An antibody at this site on a cysteine-rich CPCC domain-containing protein faced a mixed surface. Short strands and loops set aromatic and aliphatic side chains beside charged ones, with glycines leaving stretches of backbone within reach. The chemical problem was to cover the nonpolar patches without stranding the polar groups between them.

Target sequence: MRDLPCPCCGFVTLECEYGSYDICPLCGWEDDAVQLANPTSEGGANSISLADAQMSLLNEYPITVRLAGGFRRGLGWRPLDANDLEAANVLKTVKHWHTIAVRFESEAYWLVNGTNDVKV

Starting antibody Fv: VH: EVQLVQSGAEVKKPGASVKVSCKASGYTFTSHIMHWVRQAPGQGLEWIGGIVPLSGDAKYRRKFQGRVTMTADTSTSTVYMELSSLRSEDTAVYYCTRRVYLGRGAVLDYWGQGTLVTVSS VL: DVQVTQSPSSLSASVGDRVTITCRSSQSILNPKLGNLLSWYLHKPGKAPQLLIYGASNRASGVPDRFSGSGSGTDFTLTISSLQPEDFATYYCLQLYSSPLTFGQGTKVEIK

A model of the two together, with the target as the first chain:
């Protein structure tokens, strides 16, 4: 059962945990748990970074689109923001950063960094 | 020029392990997944698994889970595939192959020359 | 798992013949962003597989014009317009849409 939003497009196209290396059936992002943990990193399963992939994808599927290709967009998912990118750049200064991975949605930037407060 | 050069043929007994190497040159080693594919005598091609060289993270076909380990050494641009608990049906030619994006999708564009692994009692 | 099935499993042909091989996937392998995630390979004993066609219809660098691919979604075709002596080999389609990556059973093209 699909229950994970694709990190790139936000549509619920993945399942179980991140790092499956399955290709998102909507946007073509390959599920690389290390690139999710390091969203400005190029060179992994995907040649471009998650940040760059999201920027391009959001032109095609703006955040206001909640349903596409028969998939719903995850309610908790959001695109990377400036704070997420700053945190990612700090993480890249840590030794062995390229082995750090996000395996569960609870570890993903859109839940950990606290910018998806529904109360707004 | 992209090249994938594999280690030489091996003869093993059932129950043993084999470790095949694949040295890459002519491209940025850490920018592409490396896959392993085998062909047993009289059979078709069978995917074993793949590794992301930068992270060392790997995924394996279910039938090989628990028996196969893939590793990468970025300092020598070499990937390794180790298959343990060898059985006679593991006799095959083993290939490494590079996954690349060519604008319109993913493809396995370059292949190593193959390594014959023979498992016999 | 996505399965791909080739037809025929073997065929006999003469130099100059037109050869057609089909590959059918168990589900659509068309990605809206990446296109059809299907490729075709030529394989001779003792040699590495050689990429012929990627993205269902794109010839790889250095592949002669006599090789062409077509199809979309679930049904794909490799065509050799005029068979040459070096084309006697086994041909495989491969889907890269989802793990596990799966090859067709192969089509052996033999000299008549």
């Amino acid at each position: 059962m699909r229950d994970l939003p694709c990190p790139c497009c936000g549509f619920v196209t993945l399942e179980c945990e991140y790092g499956s290396y399955d290709i998102c059936p909507l946007c073509g992002w390959e599920d690389d748990a290390v690139q999710l943990a390091n969203p400005t990193s190029e060179g992994g399963a995907n040649s471009i970074s998650l940040a760059d992939a999201q920027m391009s994808l959001l032109n095609e599927y703006p955040i206001t689109v909640r349903l596409a290709g028969g998939f719903r967009r995850g309610l908790g998912w959001r695109p990377l923001d400036a704070n997420d990118l700053e945190a990612a750049n700090v993480l890249k200064t840590v030794k062995h950063w390229h082995t750090i991975a996000v395996r569960f949605e609870s570890e993903a930037y859109w839940l950990v960094n606290g910018t998806n407060d529904v109360k707004v | 020029e992209v090249q994938l050069v594999q280690s030489g043929a091996e003869v093993k007994k059932p129950g043993a392990s084999v470790k095949v190497s694949c040295k890459a040159s002519g491209y940025t080693f850490t920018s592409h997944i490396m896959h392993w594919v085998r062909q047993a005598p009289g059979q078709g091609l069978e995917w074993i698994g793949g590794i992301v060289p930068l992270s060392g993270d790997a995924k394996y076909r279910r039938k090989f889970q628990g028996r196969v380990t893939m590793t990468a050494d970025t300092s020598t641009s070499t990937v390794y595939m180790e298959l343990s608990s060898l059985r006679s049906e593991d006799t095959a030619v083993y290939y490494c192959t590079r996954r690349v994006y060519l604008g319109r999708g993913a493809v396995l564009d370059y292949w190593g020359q193959g390594t014959l692994v023979t498992v016999s009692s | 798992d996505v399965q791909v099935t080739q037809s025929p499993s073997s065929l006999s042909a003469s130099v100059g013949d037109r050869v057609t091989i089909t590959c059918r996937s168990s589900q659509s392998i068309l990605n809206p962003k990446l296109g059809n995630l299907l490729s075709w390979y030529l394989h001779k004993p003792g040699k590495a597989p050689q990429l012929l066609i990627y993205g269902a219809s794109n010839r790889a660098s250095g592949v002669p014009d006599r090789f062409s691919g077509s199809g979309s979604g679930t049904d794909f075709t490799l065509t050799i317009s005029s068979l040459q002596p070096e084309d006697f080999a086994t041909y495989y389609c491969l889907q890269l849409y989802s793990s596990p990556l799966t090859f067709g059973q192969g089509t052996k093209v033999e000299i008549k």

All structures and binding outcomes here were computed, not measured. Numbering runs sequentially along each chain, with antibody residues marked heavy or light. Each round altered the best design so far, called the reference.

Versus the starting reference, the heavy Ser55Trp variant of round 1 was predicted to bind about equally well. The serine, in CDR-H2, lay against target Val34. Tryptophan kept that contact, reached target Gly44, Trp97 and His98, and hydrogen-bonded to target Asp32. The wider footprint brought no evident benefit, and serine stayed.

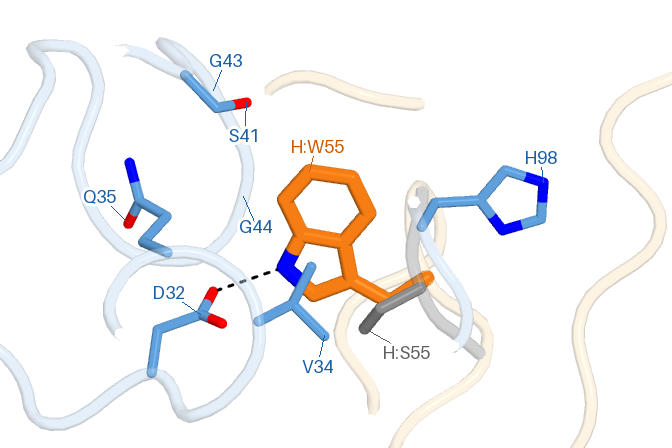
Heavy Ser55Trp near target Asp32, Val34, Gly44 and His98, with the old side chain gray, the new one orange and target residues blue. Dashes in these pictures mark polar contacts in a single prediction; a bond that most other predictions lack is treated as absent in the text.

What light Leu34Asp and light Tyr97Phe did to predicted binding in round 2 was reduce it sharply. The leucine had covered target Ile23 and Gly28, while the tyrosine only grazed target Ile23 and Pro25. The variant could not be placed reliably. A carboxylate may have been costly against that nonpolar patch, but the two changes were not separated.

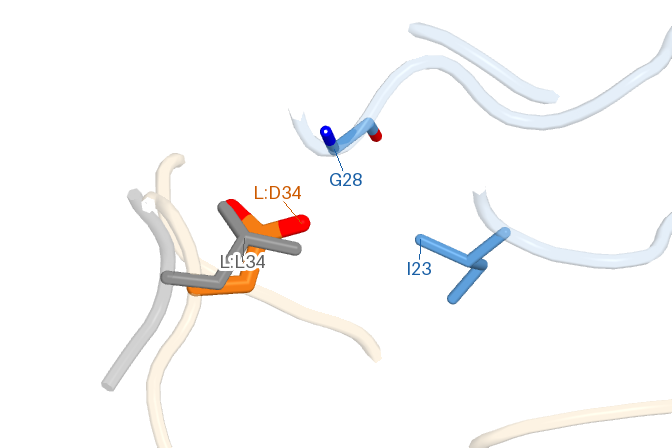
Light Leu34Asp beside target Ile23 and Gly28.

Introducing heavy Asp57Leu and light Leu34Asn in round 3 greatly decreased predicted affinity, again leaving no trustworthy complex. The aspartate had formed a hydrogen bond with target Tyr21 and a salt bridge with target Arg103, neither of which a leucine side chain can make. Asparagine also replaced the nonpolar cover over target Ile23. Either change could have been responsible.

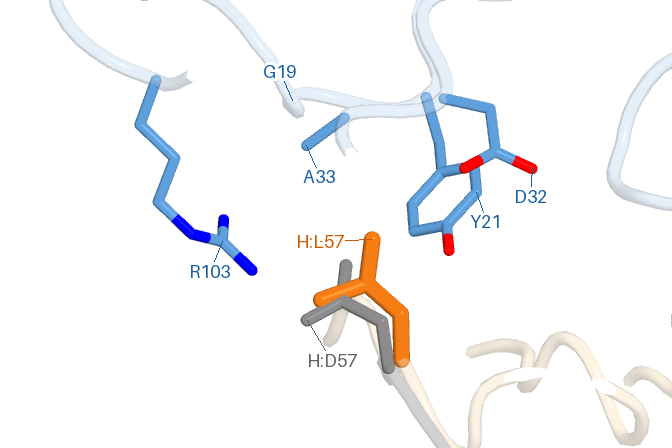
Heavy Asp57Leu with target Tyr21, Asp32 and Arg103.

Round 4, heavy Ile33Met: a better predicted binder. In CDR-H1, isoleucine had touched target Ala45, and the longer, unbranched methionine reached target Tyr21 as well. Flexible thioethers often sit well against aromatic rings, which may have helped in this design, although heavy Lys59 lost its hydrogen bond to the target Ser20 backbone. The variant became the reference.

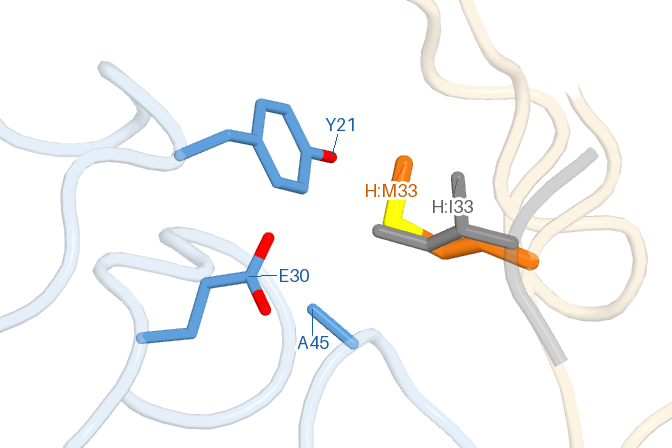
Heavy Ile33Met among target Tyr21, Glu30 and Ala45.

Under heavy Leu54Ile and light Asn31Leu, in round 5, the modelled interface became much weaker. Heavy position 54 only brushed the target with either side chain. The asparagine, however, had hydrogen-bonded to the backbone of target Cys24, and its replacement merely rested on target Pro25. Losing that bond seemed the likelier cause, though it was not tested alone.

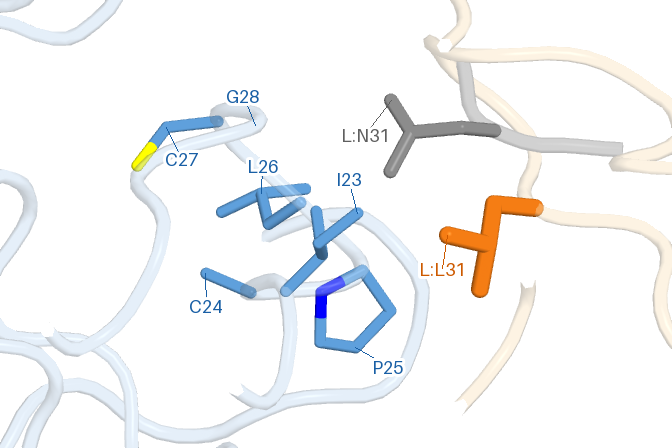
Light Asn31Leu along target Ile23 to Gly28, including Cys24 and Pro25.

Versus the reference, the light Ser99Thr variant of round 6 was expected to be about as good a binder. Serine, in CDR-L3, bonded to target Asp22 through its own backbone. Threonine preserved this, touched target Tyr21, and added hydrogen bonds to target Asp22 and the target Ser20 backbone. Why these brought no gain was unclear, and the change was not kept.

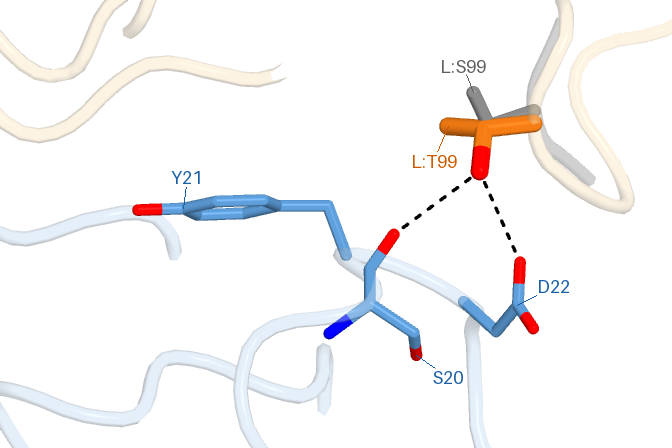
Light Ser99Thr next to target Ser20, Tyr21 and Asp22.

In round 7, the effect of light Pro32Phe with light Leu34His was to improve computed binding. Proline had skimmed target Pro25 and Leu26. Phenylalanine, which has the backbone NH that proline lacks, made a main-chain hydrogen bond with target Pro25 and lay against target Leu26 and Gly69. Histidine gave up leucine's contact with target Ile23 but stayed on target Gly28 and bonded to its backbone.

Around them, heavy Tyr101 met target Ile23, light Asn31 met target Pro25, and light Lys33 met target Gly28 while losing its salt bridge to target Glu60. Closer pairing of CDR-L1 with the target backbone plausibly explained the gain, though neither change could take sole credit. Both were carried forward.

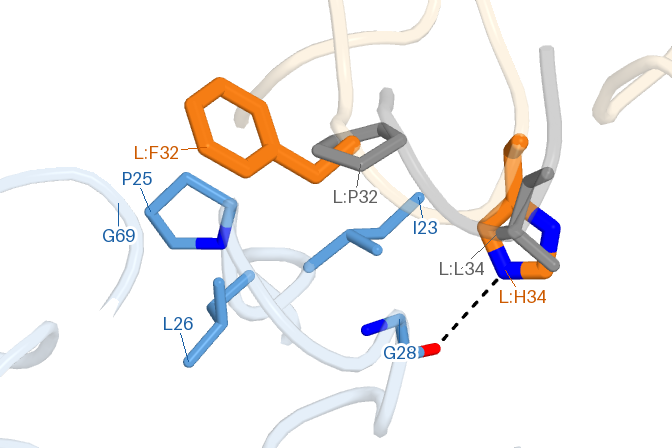
Light Pro32Phe and light Leu34His with target Ile23, Pro25, Leu26, Gly28 and Gly69.

Introducing heavy Asp57Thr and light Tyr97Ile in round 8 decreased predicted affinity. Threonine still hydrogen-bonded to target Tyr21, but lost the packing against it and the salt bridge to target Arg103. Light position 97 remained marginal, slipping away from target Pro25. The missing charge was a reasonable suspect, although the paired change left that open.

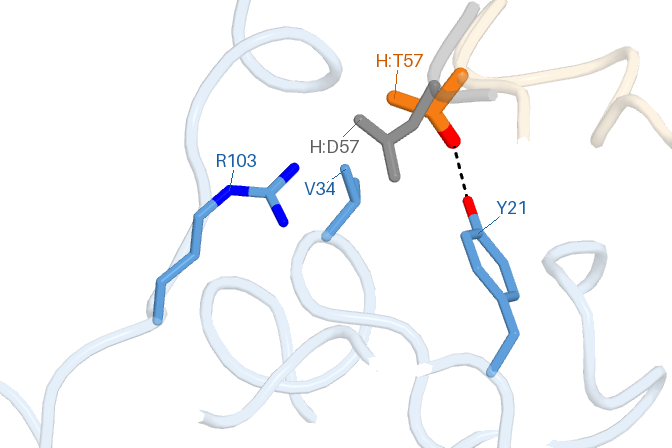
Heavy Asp57Thr near target Tyr21, Val34 and Arg103.

Round 9, heavy Asp57His with light Lys33Phe: a far worse binder in the model. Histidine touched target Tyr21 but made neither of aspartate's polar links. Where lysine had lain over target Cys27 and Gly28, phenylalanine contacted target Cys27, Ser56 and Leu57 and formed a main-chain bond with target Leu26. The antibody shifted, losing contacts at target Val34, Ile23 and Pro25, so the damage probably extended beyond the changed residues.

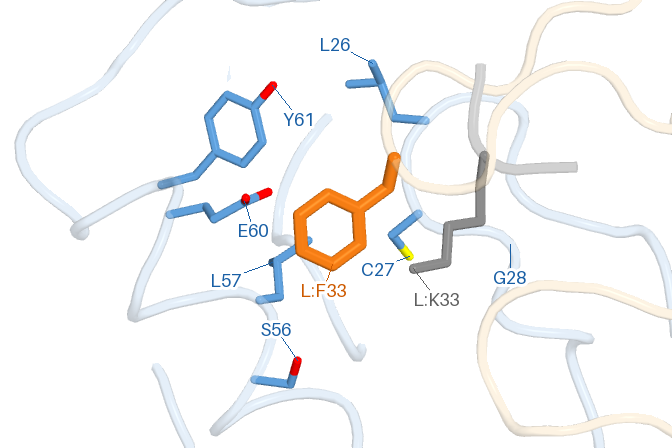
Light Lys33Phe among target Leu26, Cys27, Gly28, Ser56 and Leu57.

Under heavy Ser55Ile, in round 10, the interface was predicted to weaken. Isoleucine retained serine's contact with target Val34 and added target His98, so the contacts did not explain the loss. Nor did size alone, since the larger tryptophan had been tolerated earlier. Branching close to the backbone may have suited this loop poorly.

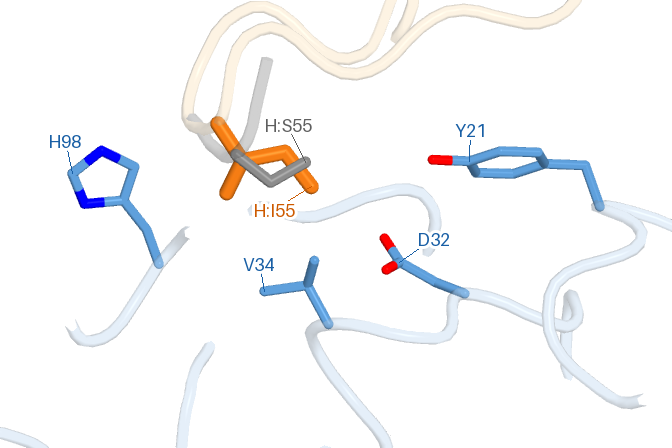
Heavy Ser55Ile with target Tyr21, Asp32, Val34 and His98.

Versus the reference, the heavy Met33Ile variant of round 11 was computed to bind about as well. Restoring isoleucine kept target Ala45 in reach and gave up target Tyr21, while heavy Lys59 traded its own Tyr21 contact for the earlier bond to target Ser20. Methionine's advantage in round 4 therefore seemed to depend on the surrounding design. It nevertheless stayed in the reference.

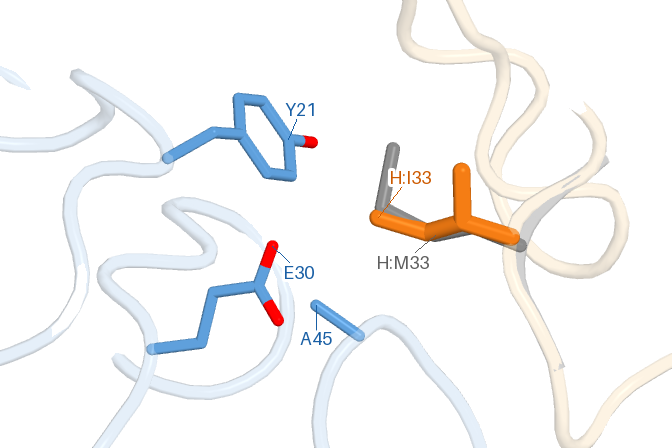
Heavy Met33Ile beside target Tyr21, Glu30 and Ala45.

What heavy Ser55Tyr and light Lys33Gln did in round 12 was reduce predicted binding. Tyrosine kept target Val34, reached target Gly44 and His98, and hydrogen-bonded to target Asp32, much as tryptophan had. Glutamine held lysine's contacts and added a main-chain bond to target Leu26. These contacts offered no explanation, though removing a positive charge near an acidic surface might have contributed.

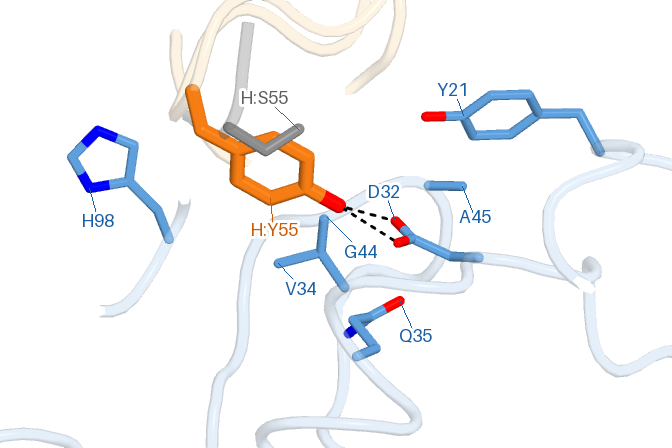
Heavy Ser55Tyr near target Asp32, Val34, Gly44 and His98.

Introducing heavy Tyr101Arg in round 13 left predicted affinity essentially unchanged. The CDR-H3 tyrosine had leaned on target Ile23 and hydrogen-bonded to target Glu30, whereas arginine made only glancing contact with target Glu30, Ala45 and Asn46. New contacts from heavy Lys59 to target Ser20 and from light Tyr97 to target Pro25 may have compensated. Tyrosine was retained.

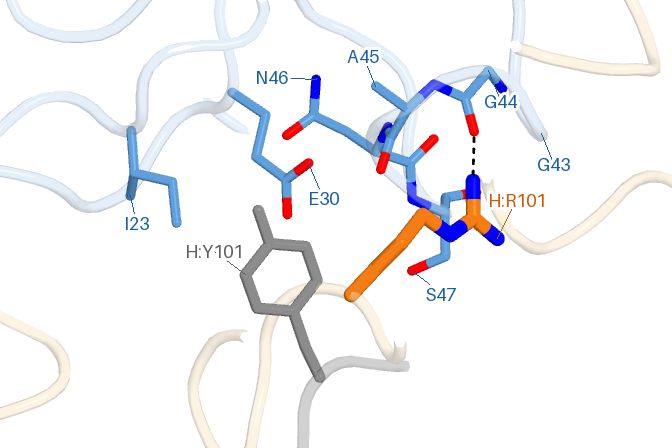
Heavy Tyr101Arg with target Ile23, Glu30, Ala45 and Asn46.

Round 14, heavy Arg99Lys: a better binder, as modelled. Both side chains formed a salt bridge from CDR-H3 to target Glu30, and light Tyr97 now settled against target Pro25. That contact had also appeared in round 13 without a net gain, so the explanation was incomplete. Lysine's smaller charged group perhaps fitted more easily. The change entered the reference.

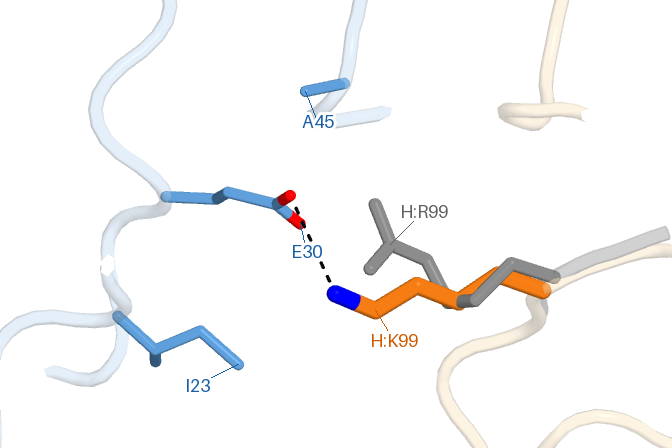
Heavy Arg99Lys among target Ile23, Glu30 and Ala45.

Under heavy Val52Thr, in round 15, the predicted interface became neither clearly stronger nor weaker. Threonine, nearly the same shape as valine, met the same target residues, Tyr21, Gly44 and Ala45, suggesting that shape mattered more here than strict hydrophobicity. Heavy Leu54 drew back from target Gly43, as did light Tyr97 from target Pro25. Valine stayed.

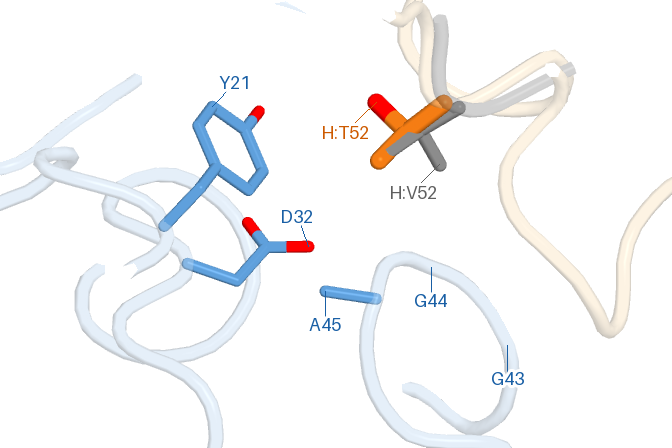
Heavy Val52Thr next to target Tyr21, Gly44 and Ala45.

The best design overall came from round 14. It combined heavy Ile33Met, heavy Arg99Lys, light Pro32Phe and light Leu34His, and was predicted to bind far better than the start, in a confidently modelled interface.

Final antibody Fv: VH: EVQLVQSGAEVKKPGASVKVSCKASGYTFTSHMMHWVRQAPGQGLEWIGGIVPLSGDAKYRRKFQGRVTMTADTSTSTVYMELSSLRSEDTAVYYCTRKVYLGRGAVLDYWGQGTLVTVSS VL: DVQVTQSPSSLSASVGDRVTITCRSSQSILNFKHGNLLSWYLHKPGKAPQLLIYGASNRASGVPDRFSGSGSGTDFTLTISSLQPEDFATYYCLQLYSSPLTFGQGTKVEIK

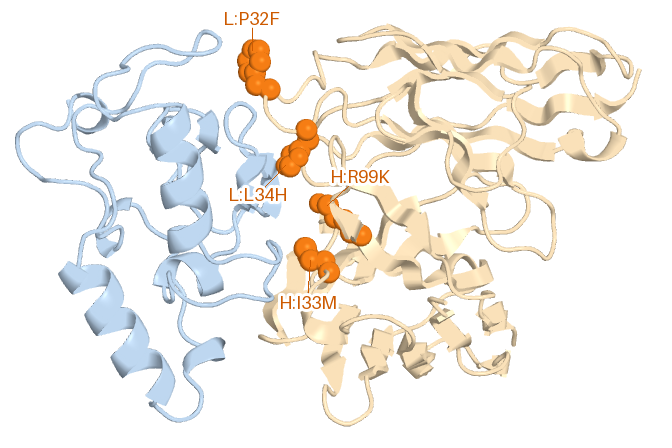
The whole final complex, with the target pale blue, the antibody pale orange and side chains that differ from the start as orange spheres.

The predictions favored a CDR-L1 that followed the target backbone from Cys24 to Gly28, with hydrogen-bonding asparagine at light 31, phenylalanine and histidine together at light 32 and 34, and lysine retained at light 33. They also favored matched charges: aspartate at heavy 57 for target Arg103 and neighboring Tyr21, and lysine over arginine at heavy 99 for target Glu30. Around target Tyr21 and Ala45, methionine at heavy 33 did at least as well as isoleucine, and a small branched residue served at heavy 52. Serine sufficed at heavy 55 and light 99, while heavy 101 accepted tyrosine or arginine.

The clearest single change to avoid was isoleucine at heavy 55. On the evidence of paired changes only, the predictions also disfavored replacing heavy Asp57, light Asn31, light Lys33 or light Tyr97, and placing aspartate or asparagine at light 34. Added contact alone was a poor guide to predicted binding.